# A helical minibinder for ribosomal protein L24

The target was bacterial L24, a protein of the large, 50S subunit of the ribosome. The site lay toward its C-terminal end, where short strands and the loops around them offered hydrophobic side chains, exposed backbone and several positive charges.

Target sequence: MPPQVAKDVVSYCSSCKRDVLHTIVAMKEDRIVRVLCRSCKKEHAFRHTPEKKSAVRKSPAATTKERKRGEATAEDWRAEMYNSKHLSGKPYALDGLFEAGDKVVHRTFGTGIVKELISSDKMSVLFETGTKVLVRGISRK

Starting binder, 86 residues: QSMREWYRFAKSATQREADRNFDDFYRDAMREIREVRRSRDRRDAKRRARMTLLALMEFYERASPKYDEKLNNAMFQVLDLQARLN

Modelled complex:
């Protein structure tokens, strides 16, 4: 339950303008002090989402590297779960109608977020254990 | 066909019986997929692919979630066959 160095945490990242997964890099007395953003790679103080904010400028100069590791997938999943905690999720069904961004509850893989509709009967869903391709929209008729 | 009859047996009492029933069903389904894939009779292949898909879906909905990953993979293979046959 208590956070630990090298564990993941969702923190607000002003460069990303949202809560994203970070790695805890420093703690003081069980408090998270500094985090490393797994998306933009910046190290900064741990934050919750601001109550209010002024307009935020973005820099177009940053080049992002592609993510493609199992650790990166789990981090992305945690960010999506934090960002979608207001959603109850839709039970997975073979004939279900899903859209990108939908929260899905799968009896085997747990809770995930639909990332892409690959075709009329396939979709990619990001789960804690990784991205999986699932069938969808299958007609019984 | 034995796939439908094995489905009825799937509500048997023990987990070992359920696993054996699934293994038998899965083996038969995968064999059917292979036969459909190499069939030269397009109309028959379409019919068999659809029947196999329906059986997989029915099993998925009524059986233990522990088989979901294998069943999802089998359904992928049938959907791919259907796309090629259409």

All structures and binding effects here were model predictions, and experiments might show something different.

The binder met the site with its third and fourth helices. Helix 3 faced the target's Tyr92, Leu94, Ile138 and Arg140, while helix 4 ran from the target loop spanning His106 to Phe109 across the strands bearing Lys122 and Val133 to Val135. Each trial applied one or more binder mutations to the running best, initially the starting design, and was compared with it.

## Trial 1: L79V

L79V left predicted binding about the same. In helix 4, the binder's Leu79 had rested against the target's Asp121 and Val135. Valine kept both and added the target's Lys122, although the binder's Met75 lost touch with Val135. A smaller hydrophobic side chain apparently served as well here, and the starting design remained the running best.

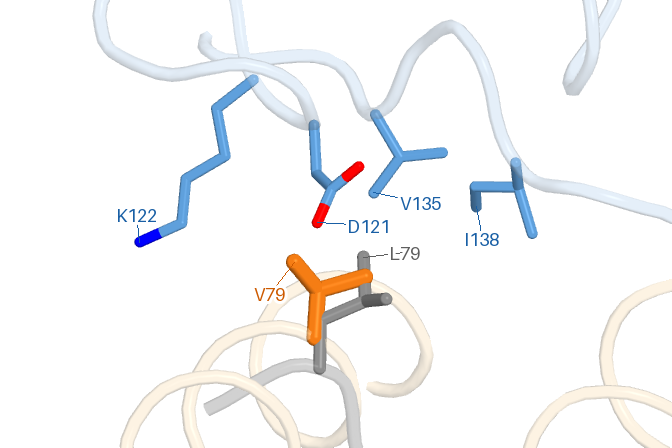
L79V beside the target's Asp121, Lys122, Val135 and Ile138, with the old side chain gray, the new one orange and target residues blue. The close-ups each come from a single predicted structure, whose polar contacts are dashed; some don't hold up in repeat predictions, and the text doesn't count them.

## Trial 2: E61L + D68P

With E61L + D68P, there was no clear predicted gain or loss. The binder's Glu61, in helix 3, had formed a salt bridge with the target's Arg140, which leucine only grazed. Its Asp68, in helix 4, had lain against the target's His106, paired with Arg107 and hydrogen-bonded to Thr108; proline merely leaned on Thr108.

Elsewhere, the binder's Arg50 gained a hydrogen bond to the backbone of the target's Ser139, and its Leu53 left the target's Ile138. The salt bridges seemed dispensable in this combination, but the pair was not kept.

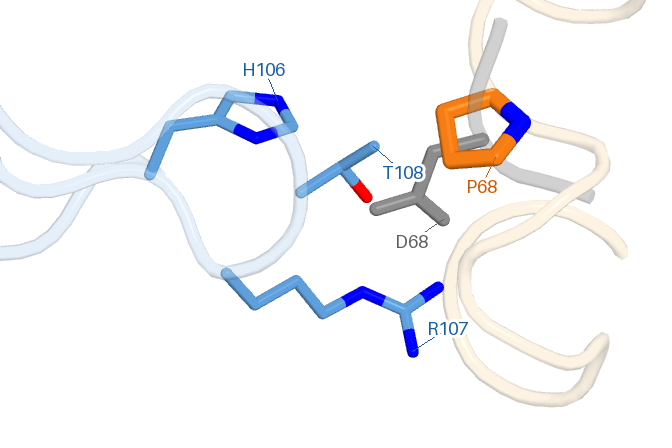
D68P with the target's His106, Arg107 and Thr108.

## Trial 3: Y60F + L79F

The Y60F + L79F variant was predicted to bind more weakly and was set aside. The binder's Tyr60, in helix 3, had nestled against the target's Tyr92 and Leu94, with hydrogen bonds to His106 and, through the backbone, Arg107. Phenylalanine removed its hydroxyl, while at binder position 79 the same ring might have crowded the target's Val135. The variant could not be placed reliably on the target, so neither explanation could be checked.

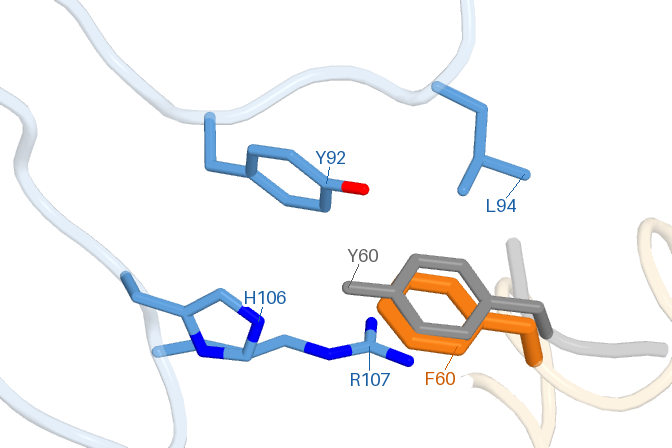
Y60F, laid onto the earlier design's pose, with the target's Tyr92, Leu94, His106 and Arg107.

## Trial 4: A63G + L79E

A63G + L79E brought a predicted loss and was dropped. The binder's Ala63, in the loop between helices 3 and 4, had only brushed the target's Arg107, and glycine may have loosened that turn. Glutamate at binder position 79 would have set a negative charge beside the target's acidic Asp121 and nonpolar Val135. Either could have hurt, and the modelled complex was too uncertain to show new contacts.

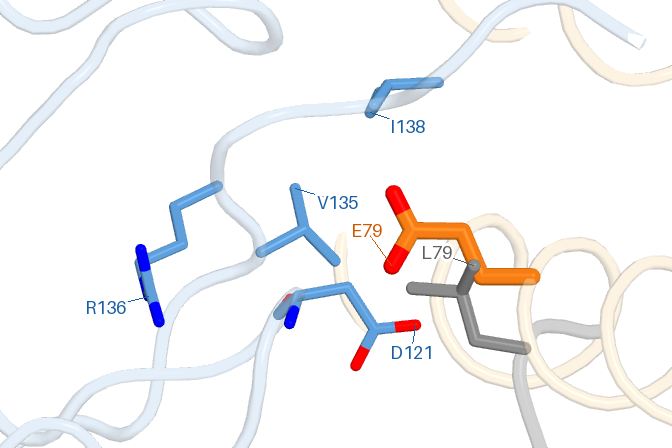
L79E near the target's Asp121, Val135, Arg136 and Ile138.

## Trial 5: E61D + L81A

E61D + L81A was predicted to bind more tightly and became the running best. Aspartate at binder position 61 preserved the salt bridge to the target's Arg140 with a shorter side chain. Position 81, in helix 4, had no lasting contact with the target as either leucine or alanine. The binder's Arg50 also traded a hydrogen bond to the target's Arg140 backbone for one to Ser139.

A shorter acid has less freedom to lose on pairing, which might have helped. Still, the contacts changed little, and neither mutation could be credited alone.

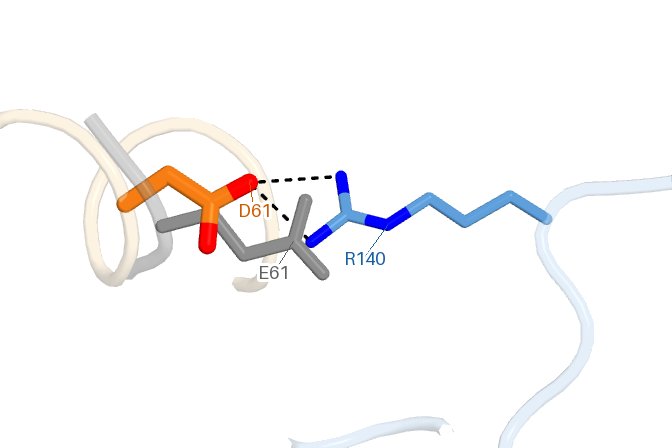
E61D and the target's Arg140, with the old binder laid onto the new pose.

## Trial 6: R50I + E58L

A large predicted loss followed R50I + E58L, and the pair was discarded. Both positions lay in helix 3, where the binder's Arg50 had hydrogen-bonded to the target's Ser139 backbone and Glu58 had only skimmed the target's Arg140. Isoleucine's side chain could not donate such a bond, and leucine removed a negative charge near a basic patch. Greasy replacements probably suited this polar edge poorly, though no dependable binding arrangement emerged to show it.

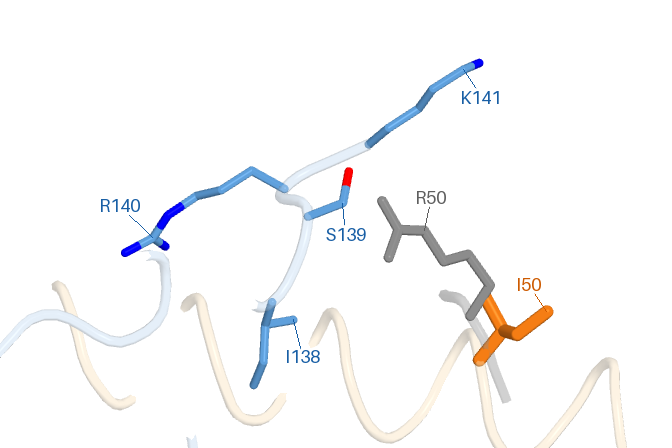
R50I alongside the target's Ile138, Ser139, Arg140 and Lys141.

## Trial 7: N72D + Q77E

The binder carrying N72D + Q77E was predicted to bind far worse, and the running best stood. In helix 4, Asn72 had hydrogen-bonded to the backbone of the target's Val133 and Val135 while resting on Leu134. Gln77 had made no regular contact.

An asparagine amide can both donate and accept hydrogen bonds, which suits an exposed strand edge, whereas charged aspartate can only accept. That made N72D the likelier cause, but it was not tried alone, and the variant's position on the target was unresolved.

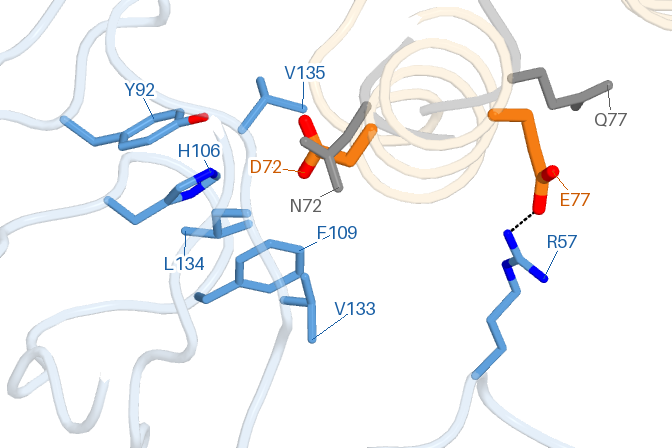
N72D + Q77E with the target's Arg57, Tyr92, His106, Phe109, Val133, Leu134 and Val135.

## Trial 8: P65N + M75H

P65N + M75H was predicted to bind worse and was not adopted. At the start of helix 4, asparagine kept proline's contact with the target's Arg107 and its backbone hydrogen bond to Thr108. Further along, histidine lay against the target's Leu94 and Val135, as methionine had.

The losses appeared elsewhere: the binder's Tyr60 parted from the target's Tyr92, and its Asp80 lost a salt bridge to the target's Lys122. A stiff, polar ring at position 75, or the removal of proline's rigidity, may have unsettled the fit.

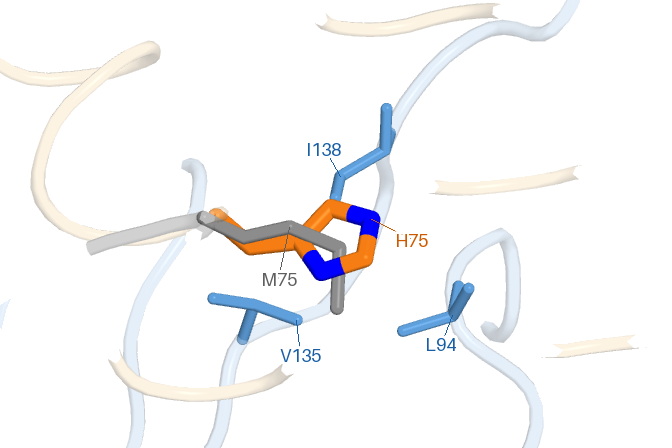
M75H next to the target's Leu94, Val135 and Ile138.

## Trial 9: Y26S + R37N

Predicted binding was essentially unchanged by Y26S + R37N. Both binder positions belonged to helix 2 and engaged the target in no consistent way, before or after. That probably explained why an aromatic ring and a charge could go unmissed. The mutations were not carried forward.

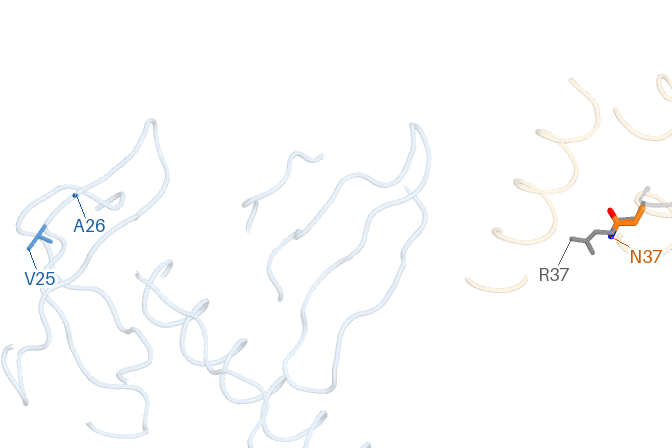
R37N with the target's Val25 and Ala26.

## Trial 10: Y26F + R38F

Y26F + R38F likewise made no appreciable difference to predicted binding. These helix 2 positions had been outside the binder's interface, and neither phenylalanine found a stable partner on the target. The extra hydrophobic surface apparently had nothing to bury itself against, and the running best stayed.

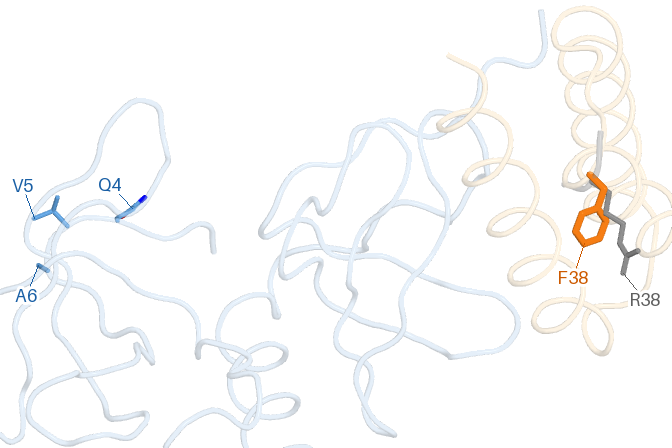
R38F with the target's Gln4, Val5 and Ala6.

## Trial 11: R38Y + M75W

For R38Y + M75W, the result was a large predicted loss, with no trustworthy placement on the target. Binder position 38 had been clear of the interface and had just tolerated a similar ring, so suspicion fell on position 75. There, flexible methionine had fitted against the target's Leu94 and Val135, and tryptophan was plausibly too broad and rigid for the space. Neither mutation was retained.

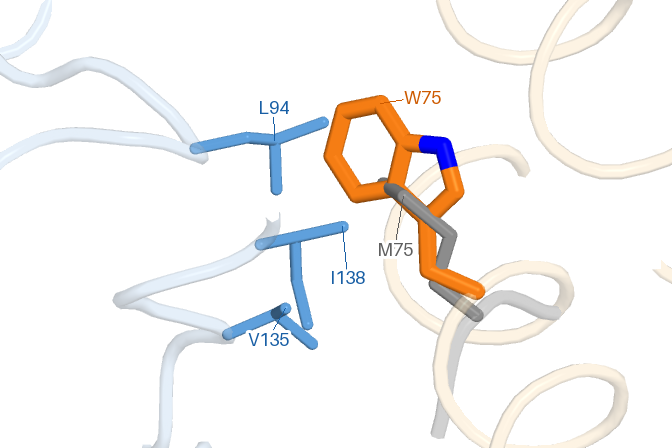
M75W beside the target's Leu94, Val135 and Ile138.

## Trial 12: Y60W + D61M

The Y60W + D61M design was predicted to bind much more weakly and was rejected. The binder's Tyr60 had sat among the target's Tyr92, Leu94 and Arg107, while Asp61 had paired with the target's Arg140. Methionine could not form that salt bridge, but leucine at position 61 had been tolerated in trial 2. The bulkier tryptophan was therefore the stronger suspect, although the complex was too poorly defined to confirm a clash.

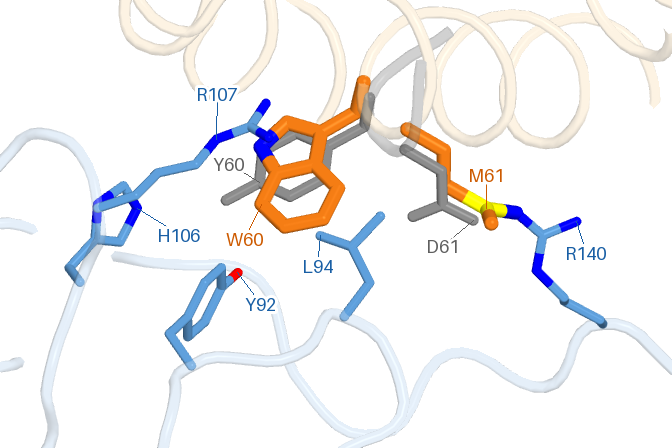
Y60W + D61M among the target's Tyr92, Leu94, His106, Arg107 and Arg140.

## Trial 13: M75N + D80E

M75N + D80E produced a large predicted loss and went no further. Short, polar asparagine was an unlikely substitute for the binder's Met75 over the target's hydrophobic Leu94 and Val135. Glutamate kept the charge of the binder's Asp80, but its extra length could have spoiled the pairing with the target's Lys122. No convincing bound structure was obtained, and the two effects could not be separated.

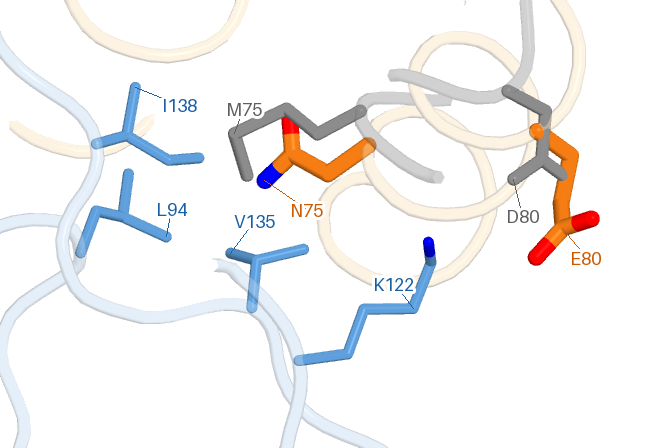
M75N + D80E with the target's Leu94, Lys122, Val135 and Ile138.

## Trial 14: L53Q + A63K

With L53Q + A63K, the binder was predicted to bind worse, so the running best held. Leu53, in helix 3, had pressed against the target's Ile138, which glutamine scarcely reached. In the binder's loop, lysine made fuller contact with the target's Arg107 than alanine had, but brought like charges together.

The whole binder shifted. Its Arg50 gained a hydrogen bond to the target's Arg140 backbone, while its Met75 left the target's Leu94 and its Asp80 separated from the target's Lys122. Weaker hydrophobic contact, charge repulsion or both could have been responsible.

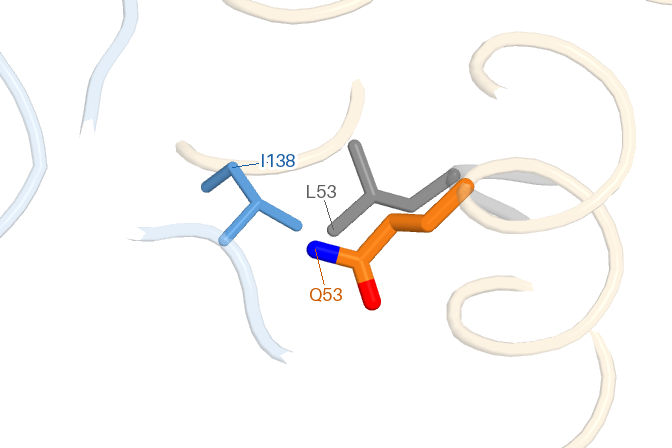
L53Q and the target's Ile138.

## Trial 15: F76V

F76V gave a large predicted gain and became the running best. The binder's Phe76, in helix 4, had lain against the target's Lys122 and Val133, whereas valine only lightly touched those residues and Val135. Over in helix 3, the binder's Leu54 newly settled against the target's Arg140.

Here a single mutation could take the credit, even though its own contacts grew lighter. One reading was that the ring had propped the binder away from the strands, and that a smaller side chain let both helices seat better.

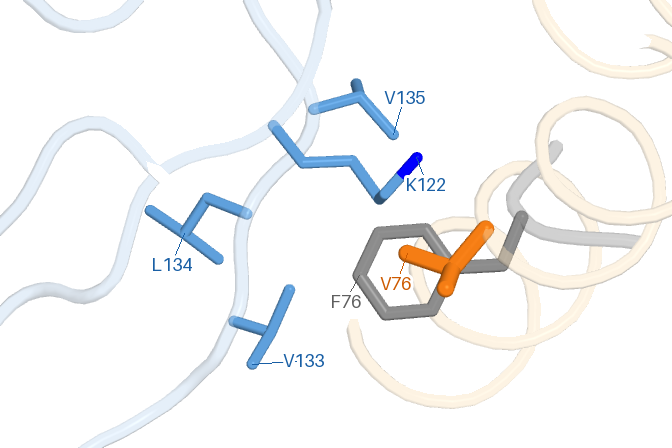
F76V facing the target's Lys122, Val133, Leu134 and Val135.

## Trial 16: K66E

K66E was about neutral for predicted binding and was not kept. Although binder position 66 lay near the start of helix 4, neither lysine nor glutamate held on to the target. Reversing a charge probably achieved little without a partner in reach, even near a basic site.

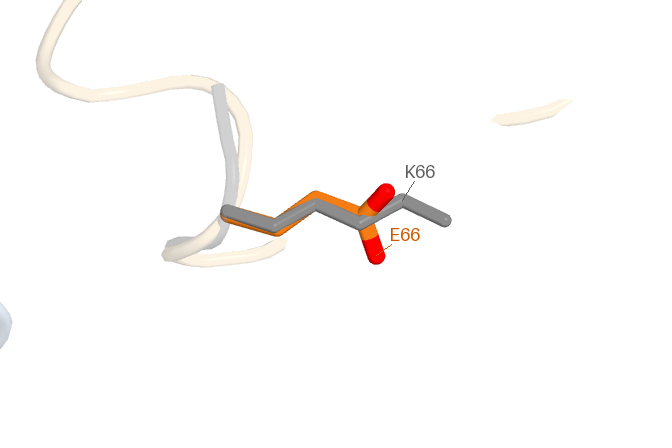
K66E, with no target residue close enough to be drawn.

## Trial 17: V36I

The V36I variant was predicted to bind about as well as the running best, which it did not replace. Isoleucine added a little hydrophobic bulk to the binder's helix 2, but like valine it had no sustained contact with the target.

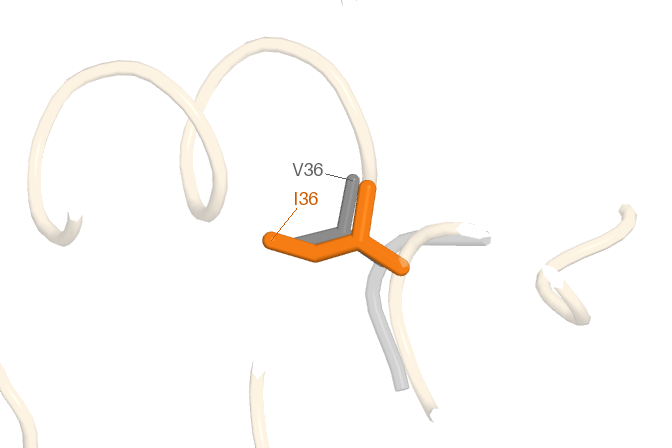
V36I, with no target residue near enough to show.

## Trial 18: D23P + V36I

D23P + V36I yielded neither a clear predicted gain nor a loss, and was left behind. Proline can disturb a helix, but both binder positions were in helix 2, away from the target before and after mutation. Any local effect apparently did not reach the interface.

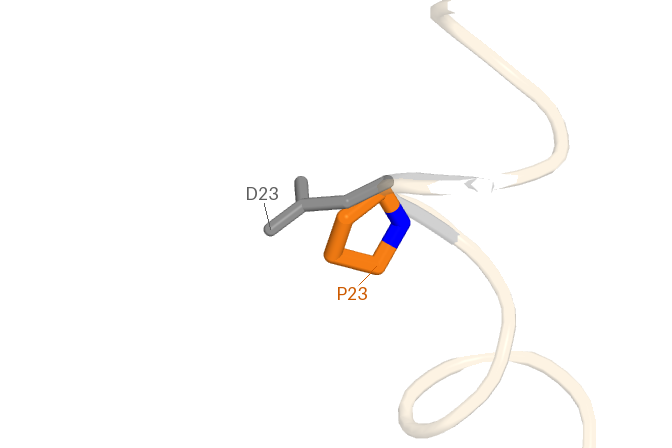
D23P, with no target residue within drawing range.

## The resulting design

The overall best came from trial 15 and carried E61D + L81A + F76V. It was predicted to bind far more tightly than the starting design, with a confidently modelled interface.

Final binder: QSMREWYRFAKSATQREADRNFDDFYRDAMREIREVRRSRDRRDAKRRARMTLLALMEFYDRASPKYDEKLNNAMVQVLDAQARLN

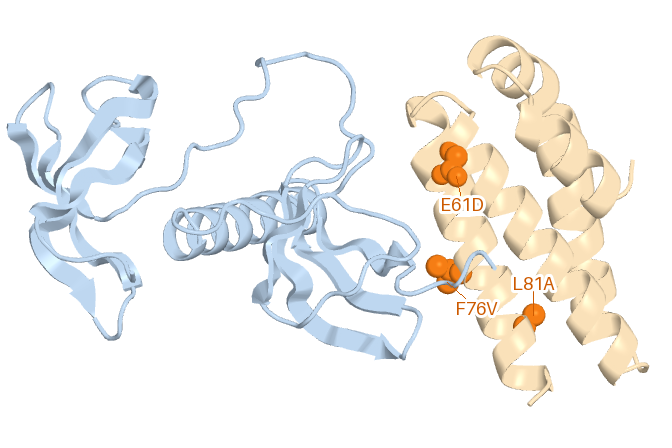
The whole final complex, with the target pale blue, the binder pale orange and side chains that differ from the start as orange spheres.

## What this target wanted from a binder

The predictions favored moderately sized hydrophobic side chains over the target's Leu94, Val135 and Ile138, supplied by the binder's Leu53, Met57, Met75 and Leu79, with valine also tolerated at 79. The clearest lesson was at binder position 76, where valine was predicted to bind far better than phenylalanine.

Around that core, the favored design kept Tyr60 by the target's Tyr92 and His106, the Asn72 amide along the target's strand edge, and Arg50 reaching the target's Ser139 backbone. The binder's Asp61, Asp68, Glu69 and Asp80 paired with the target's Arg140, Arg107, Lys132 and Lys122, respectively, though the acids at 61 and 68 could be replaced together at no evident predicted cost.

The predictions argued against larger rings at binder positions 60, 75 and 79, polar replacements at 53 and 75, acids at 72 and 79, and hydrophobic replacements at 50 and 58. Those warnings all came from paired mutations, so each remained an inference. Mutations confined to helix 2 offered no predicted benefit.